# Refining a nanobody against the kinase RsbW

A phenylalanine stands out from a helix of the serine-protein kinase RsbW from Sporomusa, near acidic side chains and a glycine-rich loop. This surface is the target of a 118-residue nanobody.

Target sequence: MVKKQMILKNNLDELEKLSANLEEFFEENDIAPKILFQVNLVLDELVTNIISYAYPDGLVHEMLIEISFADSTINLTVSDDGVAFDPTTIPEPDLNQSAEERELGGLGIYFVRQNMDCMEYQRLDGRNILFLQKVVGS

Starting nanobody: EVQLQASGGGLVQPGGSLRLSCAASGITSRIGYVSWYRQAPGKQREVVATILRGGVTNYQDSVEGRFTISRDMAKNTVYLQMNSLKPEDTAVYFCNARISYFSSEEYWGQGTQVTVSS

In silico complex, binder last:
């Protein structure tokens, strides 16, 4: 099992740091570029949500992101100490288009659900913890 | 608000090249990612290429290796370099910018026509 932990401040400029760390992790583990794009996009949406809603006090906070790879499976944990928010409760958007036609144009939690094989939320010890899993084919 | 201006379309021969530009103005700091879409006559609009805020890119299989999406942060402009153009690349090309948090807020540029004729 290969594992990487990232600490990001609640600032949109930190998304560049996220991307750099993901690129390094994916290269080290020979994981396909299309999977990198999907995971990066999912994490961008989740981190942006935390930055937008979790910290109404306007102060500097840190988010913890952990990625691991084992048995052809990517495991992600995203945690923050902000206000409690379960993204798995967000309603699905209008689906008058196919998911493939909207893959890159219809982002948000719906896109996260469509691109990850597992998404589970818990609130523990004052932290939101979102667990995600993606099985990487072949 | 964000406003997008797409340009650079034109008529080229098969095997030729074009570079499309998508200049963004307004409150551009909120843009999470930019995509190029295309729509051929009688077909649905489809995504061609996307660049994320952190610089990671993705391409439709039919254009990978021929098209390159890039950006100039100082000019708030995203480019689509199109090489080895084929007649099936003929379409109106649109740029699209999306805000990078949980919303469906997006902005579209005007279309620019690309015609590849033998």
């Amino acid at each position: 099992m290969v594992k990487k932990q990232m600490i990001l401040k609640n600032n949109l400029d930190e998304l560049e740091k996220l991307s750099a760390n993901l690129e390094e992790f994916f290269e080290e583990n020979d994981i396909a570029p299309k999977i990198l794009f999907q995971v990066n996009l999912v994490l961008d949406e989740l981190v942006t949500n935390i930055i937008s809603y979790a910290y109404p006090d306007g102060l500097v906070h840190e988010m913890l992101i952990e990625i691991s790879f084992a048995d052809s499976t990517i495991n992600l944990t995203v945690s923050d100490d902000g206000v409690a928010f379960d993204p798995t409760t967000i309603p699905e958007p209008d689906l008058n288009q196919s998911a493939e036609e909207r893959e890159l144009g219809g982002l948000g939690i719906y896109f996260v659900r469509q691109n990850m094989d597992c998404m589970e939320y818990q609130r523990l010890d004052g932290r939101n913890i979102l667990f995600l899993q993606k099985v990487v084919g072949s | 608000e964000v406003q997008l201006q797409a340009s650079g379309g034109g008529l080229v021969q098969p095997g030729g090249s074009l570079r499309l530009s998508c200049a963004a103005s307004g409150i551009t700091s909120r843009i999470g990612y930019v995509s190029w879409y295309r729509q051929a006559p009688g077909k649905q609009r489809e995504v061609v290429a996307t660049i994320l805020r952190g610089g990671v890119t993705n391409y439709q299989d039919s254009v990978e290796g021929r098209f390159t999406i890039s950006r100039d942060m100082a000019k708030n402009t995203v480019y689509l370099q199109m090489n080895s153009l084929k007649p099936e690349d003929t379409a109106v090309y649109f740029c699209n910018a999306r805000i990078s948090y949980f919303s469906s807020e997006e902005y579209w540029g005007q279309g620019t026509q690309v015609t590849v004729s033998s």

Every structure and binding effect here is computed, and none is measured. Numbering is sequential along each chain, without an antibody scheme. Each round substitutes residues in the binder and compares the result with the reference, the best design so far.

## CDR1 and CDR2 along the helices

Round 1. If S29A+T50S is introduced, binding is predicted to weaken. The binder's Ser29 has no steady contact, while its Thr50 rests against the target's Phe37. Losing threonine's methyl group could loosen that packing, but the variant has no reliable pose and neither substitution is tested alone.

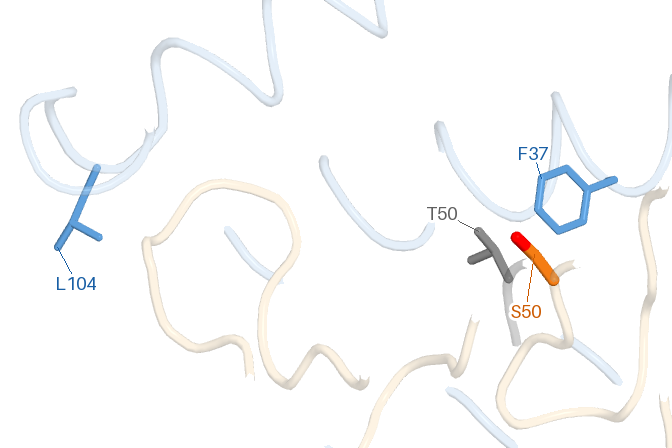
T50S near target Phe37 and Leu104, with the old side chain gray, the new one orange and target residues blue. Here and below, any dashes link polar atoms that lie close in one sampled model; a bond that most other predictions lack is treated as absent in the text.

Round 2. Against the reference, Y33F+R53Y likely ties on binding. The binder's Tyr33 only grazes target Leu41 and Glu45, and phenylalanine makes no lasting contact. At binder position 53, tyrosine keeps arginine's packing on target Leu15, adds Leu12 and Glu16, and hydrogen-bonds to Asp13. The extra contacts bring no net gain, so the starting design stays.

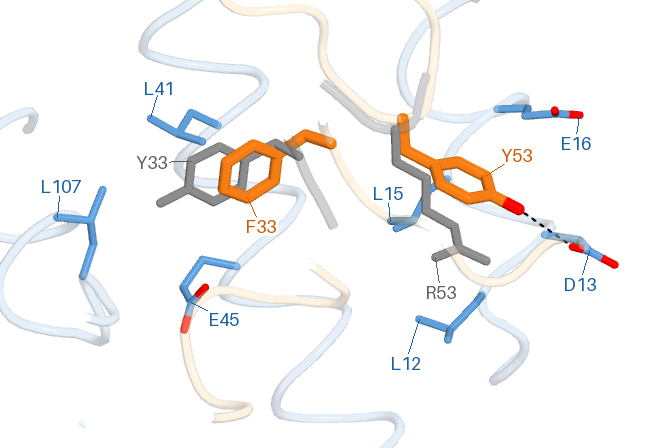
Y33F+R53Y with target Leu12, Asp13, Leu15, Glu16, Leu41 and Glu45.

## CDR3 and the loops beside it

Round 3. The takeaway for F102L+S104G is that predicted binding improves. The binder's Phe102 lies against target Glu45, Asn49 and Gly108. In a shifted pose, leucine keeps the latter two and reaches Ile90. Target Glu45 now hydrogen-bonds to the binder's Tyr33 and the backbone of its residues 101 and 102. Binder position 104 makes no steady contact either way. A smaller side chain and a more flexible loop may seat better together, and the pair becomes the reference.

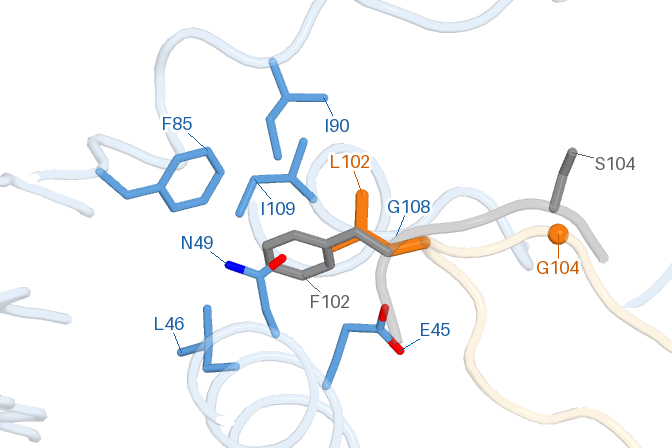
F102L+S104G with target Glu45, Asn49, Ile90 and Gly108.

Round 4. With R53Q, binding is expected to weaken. In this pose the binder's Arg53 packs against target Leu12 and Leu15, hydrogen-bonds to the Leu12 backbone and forms a salt bridge with Asp13. Glutamine retains only Leu15, although binder Arg30 picks up Leu12. Since the design with tyrosine held level, reach may matter here more than charge.

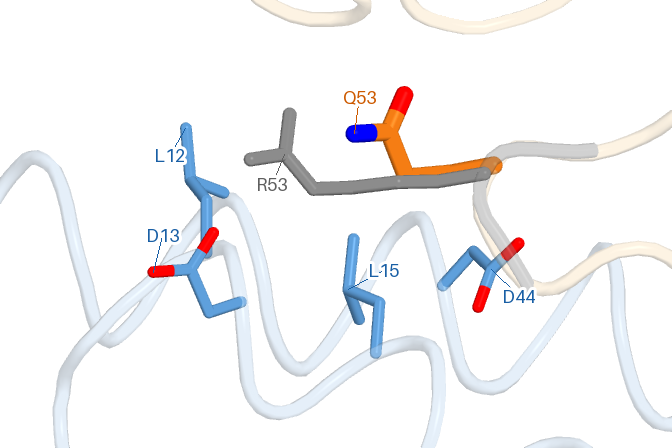
R53Q with target Leu12, Asp13 and Leu15.

Round 5. Against the reference, Y101G likely wins on binding. The binder's Tyr101 touches target Leu41, Glu45 and Gly106, whereas glycine keeps only the backbone hydrogen bond to Glu45. The pose shifts, bringing binder Arg98 onto target Leu107 and binder Ser100 onto target Thr48, while the binder's Tyr33 and Arg53 lose their polar contacts. Removing the ring may let CDR3 settle more comfortably. Gly101 is carried forward.

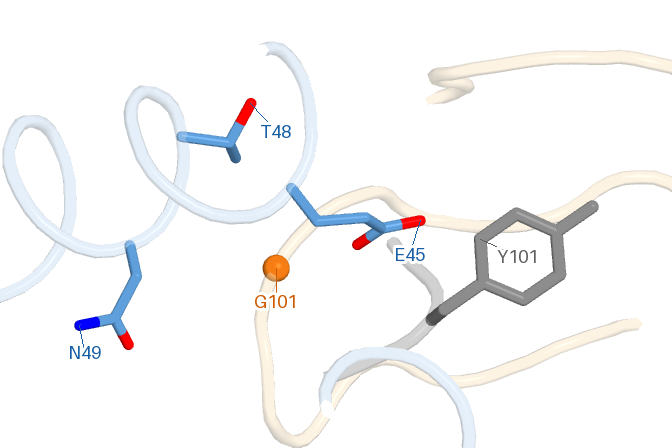
Y101G with target Glu45, Thr48 and Asn49, the old binder laid onto the new pose.

Round 6. For L52F, the takeaway is that computed binding deteriorates sharply. The binder's Leu52 nestles among target Phe37, Asn40 and Leu41, and with phenylalanine no dependable pose emerges. The ring is probably too bulky for that space.

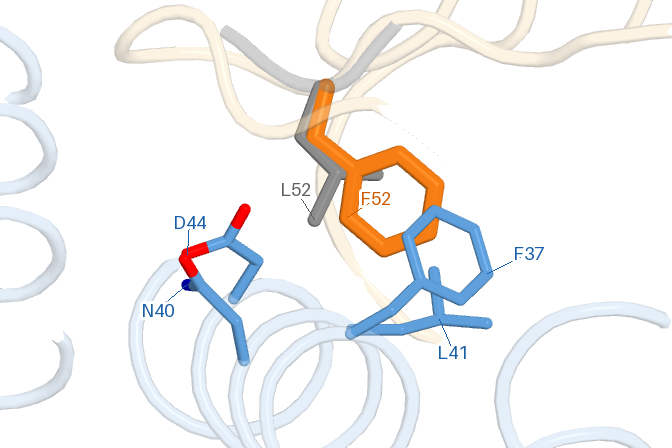
L52F laid onto the earlier design's pose, with target Phe37, Asn40 and Leu41.

Round 7. If S103R is introduced, binding is predicted to improve. The binder's Ser103 merely brushes target Tyr53 and the glycine-rich loop. Arginine hydrogen-bonds to target Asn49 and lies against Tyr53, Phe85 and Ile90, plausibly because its long chain can cover nonpolar surface while offering a polar tip. Binder Tyr33 regains its bond to target Glu45, and binder Ser100 bonds to target Asp44. This is the new reference.

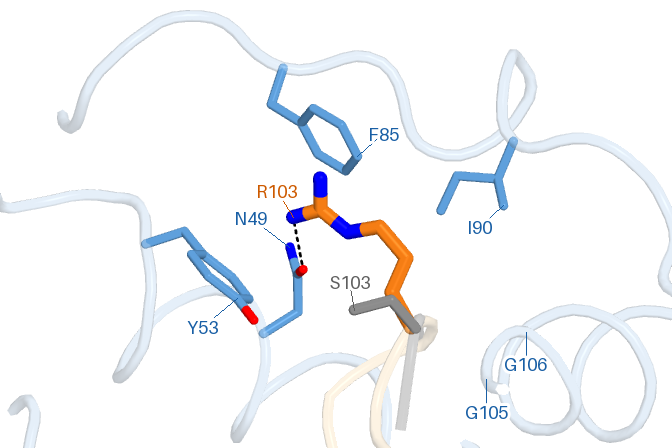
S103R with target Asn49, Tyr53, Phe85 and Ile90.

Round 8. Against the reference, R98Q likely ties on binding. The binder's Arg98 forms a salt bridge with target Glu45 and touches Leu107; glutamine instead contacts Gly106 and bonds to its backbone. Binder Gly101 gains a bond to target Asn49 as binder Arg103 loses one. The salt bridge appears replaceable, but the reference is unchanged.

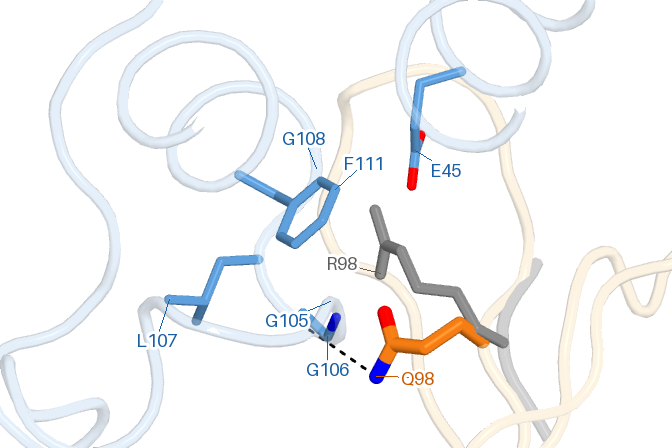
R98Q with target Glu45, Gly106 and Leu107.

## The rim and center of the interface

Round 9. The takeaway for S29D is that predicted binding holds steady. Serine and aspartate both just skim target Leu12, so the added charge probably lies too far out to matter. The binder keeps Ser29.

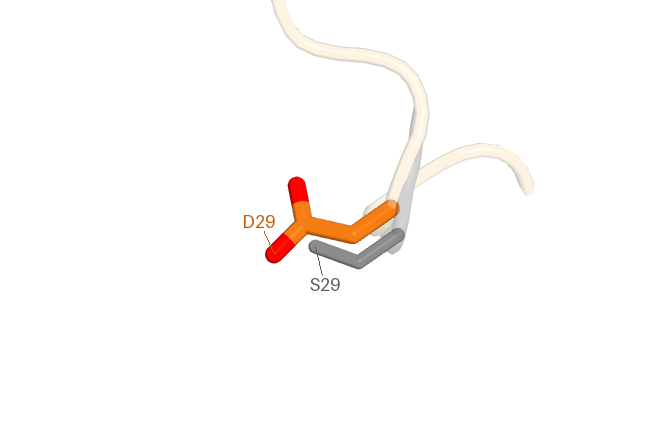
S29D, with no target residue close enough to be drawn.

Round 10. With V56L, binding is expected to stay about the same. Both side chains cover target Leu36 and Phe37, with leucine trading Glu23 for Asn40, and binder Arg53 gains a salt bridge to target Asp44. This patch seems to accept either aliphatic residue, and Val56 remains.

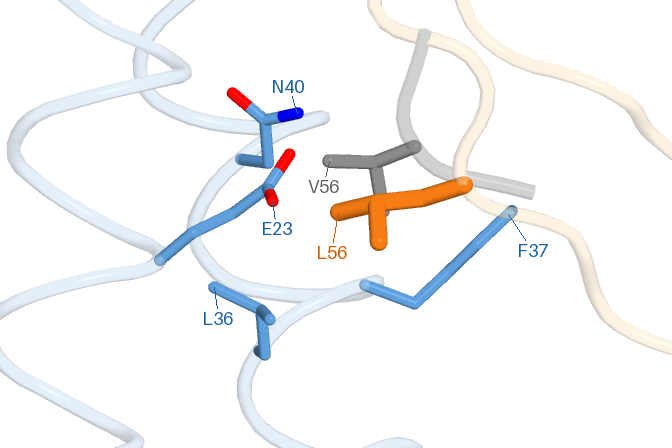
V56L with target Glu23, Leu36, Phe37 and Asn40.

Round 11. Against the reference, Y33L likely loses on binding. The binder's Tyr33 now packs against target Leu41 and Phe111 and hydrogen-bonds to Glu45. Leucine hardly reaches Leu41, and binder Ser100 lets go of target Asp44 and Glu45. Tyrosine may therefore help brace CDR3, a role it seemingly lacked when phenylalanine was tried.

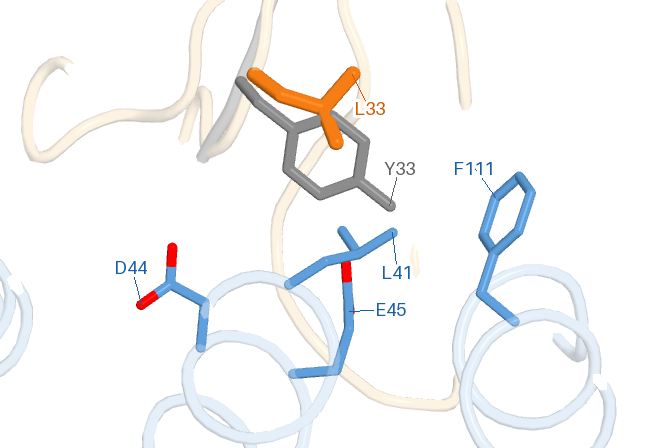
Y33L with target Leu41, Asp44, Glu45 and Phe111.

Round 12. For L102Q, the takeaway is a steep fall in predicted binding. The binder's Leu102 sits among target Glu45, Leu46, Asn49, Ile90 and Ile109, its backbone bonded to Glu45, Gly108 and Ile109. Glutamine touches only target Tyr53, and the binder's Ser100 and Arg103 also lose contacts. A polar amide presumably suits this largely hydrophobic pocket poorly.

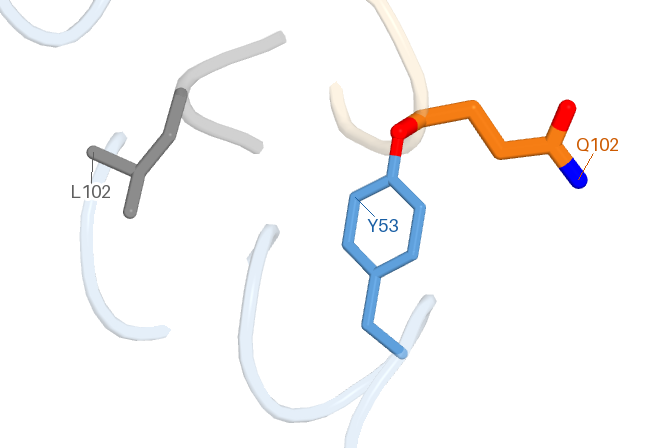
L102Q with target Tyr53, the old binder laid onto the new pose.

Round 13. If Y33H+N58W is introduced, binding is predicted to weaken greatly. Histidine makes only glancing contact with target Leu41 and Glu45, and binder Leu102 loses its backbone bond to Glu45. Tryptophan rests on target Phe37, as asparagine does. The visible losses point toward binder position 33, though the pair cannot be separated.

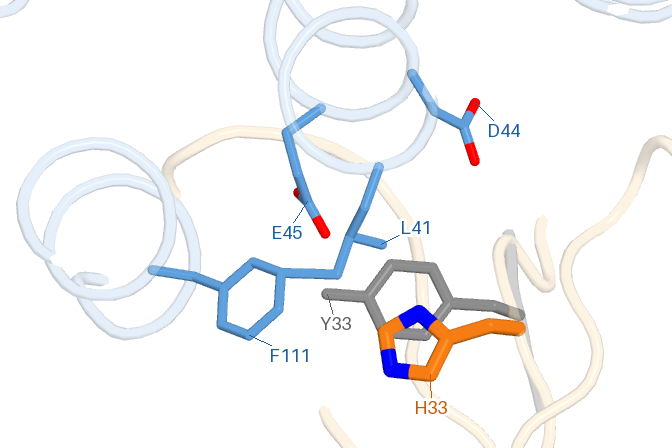
Y33H with target Leu41, Asp44, Glu45 and Phe111.

Round 14. Against the reference, Y33N likely loses by a wide margin. Asparagine scarcely meets target Leu41 and Glu45. Binder Leu102 gains target Pro87 but again loses its bond to Glu45, and binder Ser100 loses packing. Polarity alone apparently cannot replace tyrosine's ring and reach.

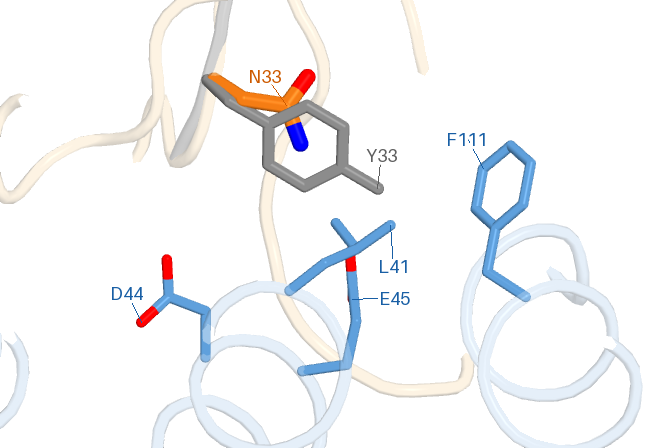
Y33N with target Leu41, Asp44, Glu45 and Phe111.

## CDR3 and CDR2 across the site

Round 15. The takeaway for G101Y+R103W is that computed binding deteriorates badly. Tyrosine touches target Thr48 but lacks glycine's backbone bond to Glu45, and tryptophan holds none of arginine's contacts. The binder's Tyr33 and Ser100 lose hydrogen bonds too. Either ring, or both, may unseat the loop.

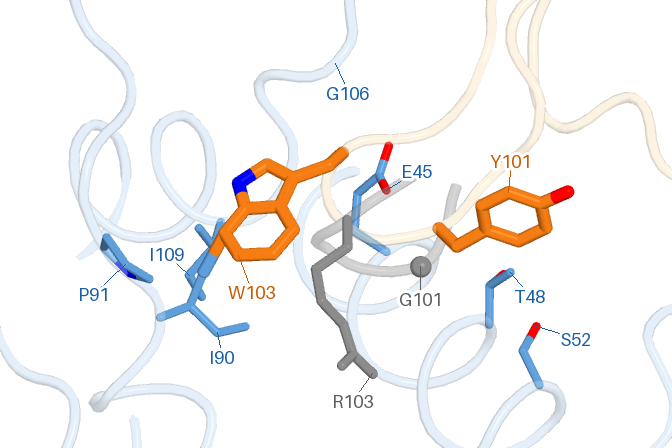
G101Y+R103W with target Glu45, Thr48 and Ile90.

Round 16. With L52W+R103H, binding is expected to be much weaker. No trustworthy pose remains to show what replaces the binder's Leu52 and Arg103 contacts. Tryptophan may crowd target Phe37, as phenylalanine seemed to, and histidine lacks arginine's length, but their shares are unknown.

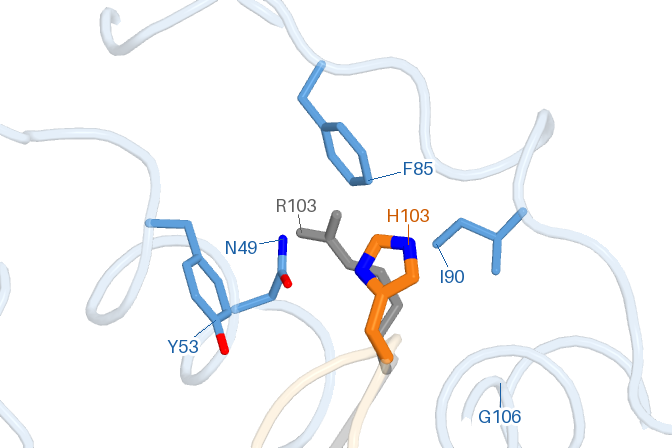
R103H with target Asn49, Tyr53, Phe85 and Ile90.

Round 17. Against the reference, N58D+R98A likely wins on binding. Aspartate keeps asparagine's contact with target Phe37 and adds a salt bridge to Lys34. Alanine gives up arginine's bridge to target Glu45 and only skirts Gly105 and Gly106. As the pose shifts, the binder's Tyr33 and Tyr37 bond to the backbone of target Gly106 and Leu104, respectively, while binder Ser100 releases target Asp44. The new charge pair and the freed space could both contribute, and both substitutions are kept.

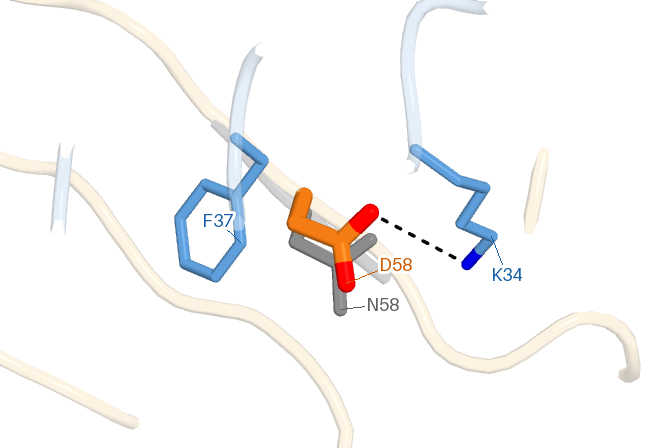
N58D with target Lys34 and Phe37.

## The whole interface

The best design carries N58D+R98A+Y101G+F102L+S103R+S104G. It is predicted to bind far better than the starting nanobody, and its interface is modelled with confidence.

Final nanobody: EVQLQASGGGLVQPGGSLRLSCAASGITSRIGYVSWYRQAPGKQREVVATILRGGVTDYQDSVEGRFTISRDMAKNTVYLQMNSLKPEDTAVYFCNAAISGLRGEEYWGQGTQVTVSS

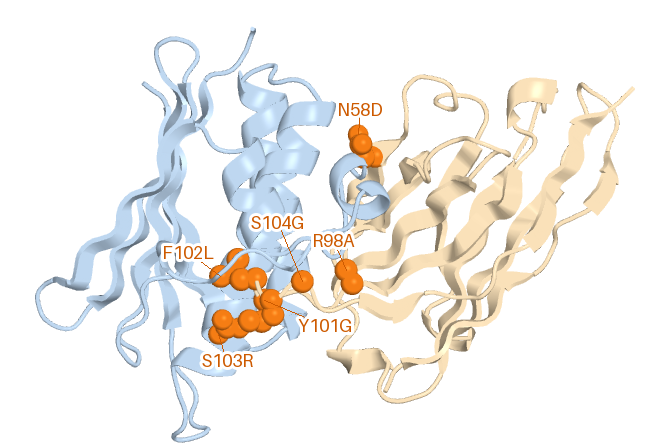
The final complex, with the target pale blue, the binder pale orange and side chains that differ from the start as orange spheres.

Around target Phe37, the predictions favor modest side chains on the binder: Thr50, Leu52 and valine or leucine at 56. The binder's acidic Asp58 and Asp61 complement target Lys34, and a long side chain at binder position 53 covers target Leu12 and Leu15.

Around target Glu45, they favor the binder's Tyr33 for packing and hydrogen bonding, Gly101 for close backbone contact, and Leu102 for the pocket by target Leu46, Ile90 and Ile109. Arginine is the preferred residue tried at binder position 103, although its contacts are not prominent in the final pose. Alanine at 98, tested only with Asp58, may leave room for the target's glycine-rich loop.

In the binder, the predictions argue against aromatic bulk at 52 or 101, a polar side chain at 102, and shorter replacements for Tyr33 once it is engaged.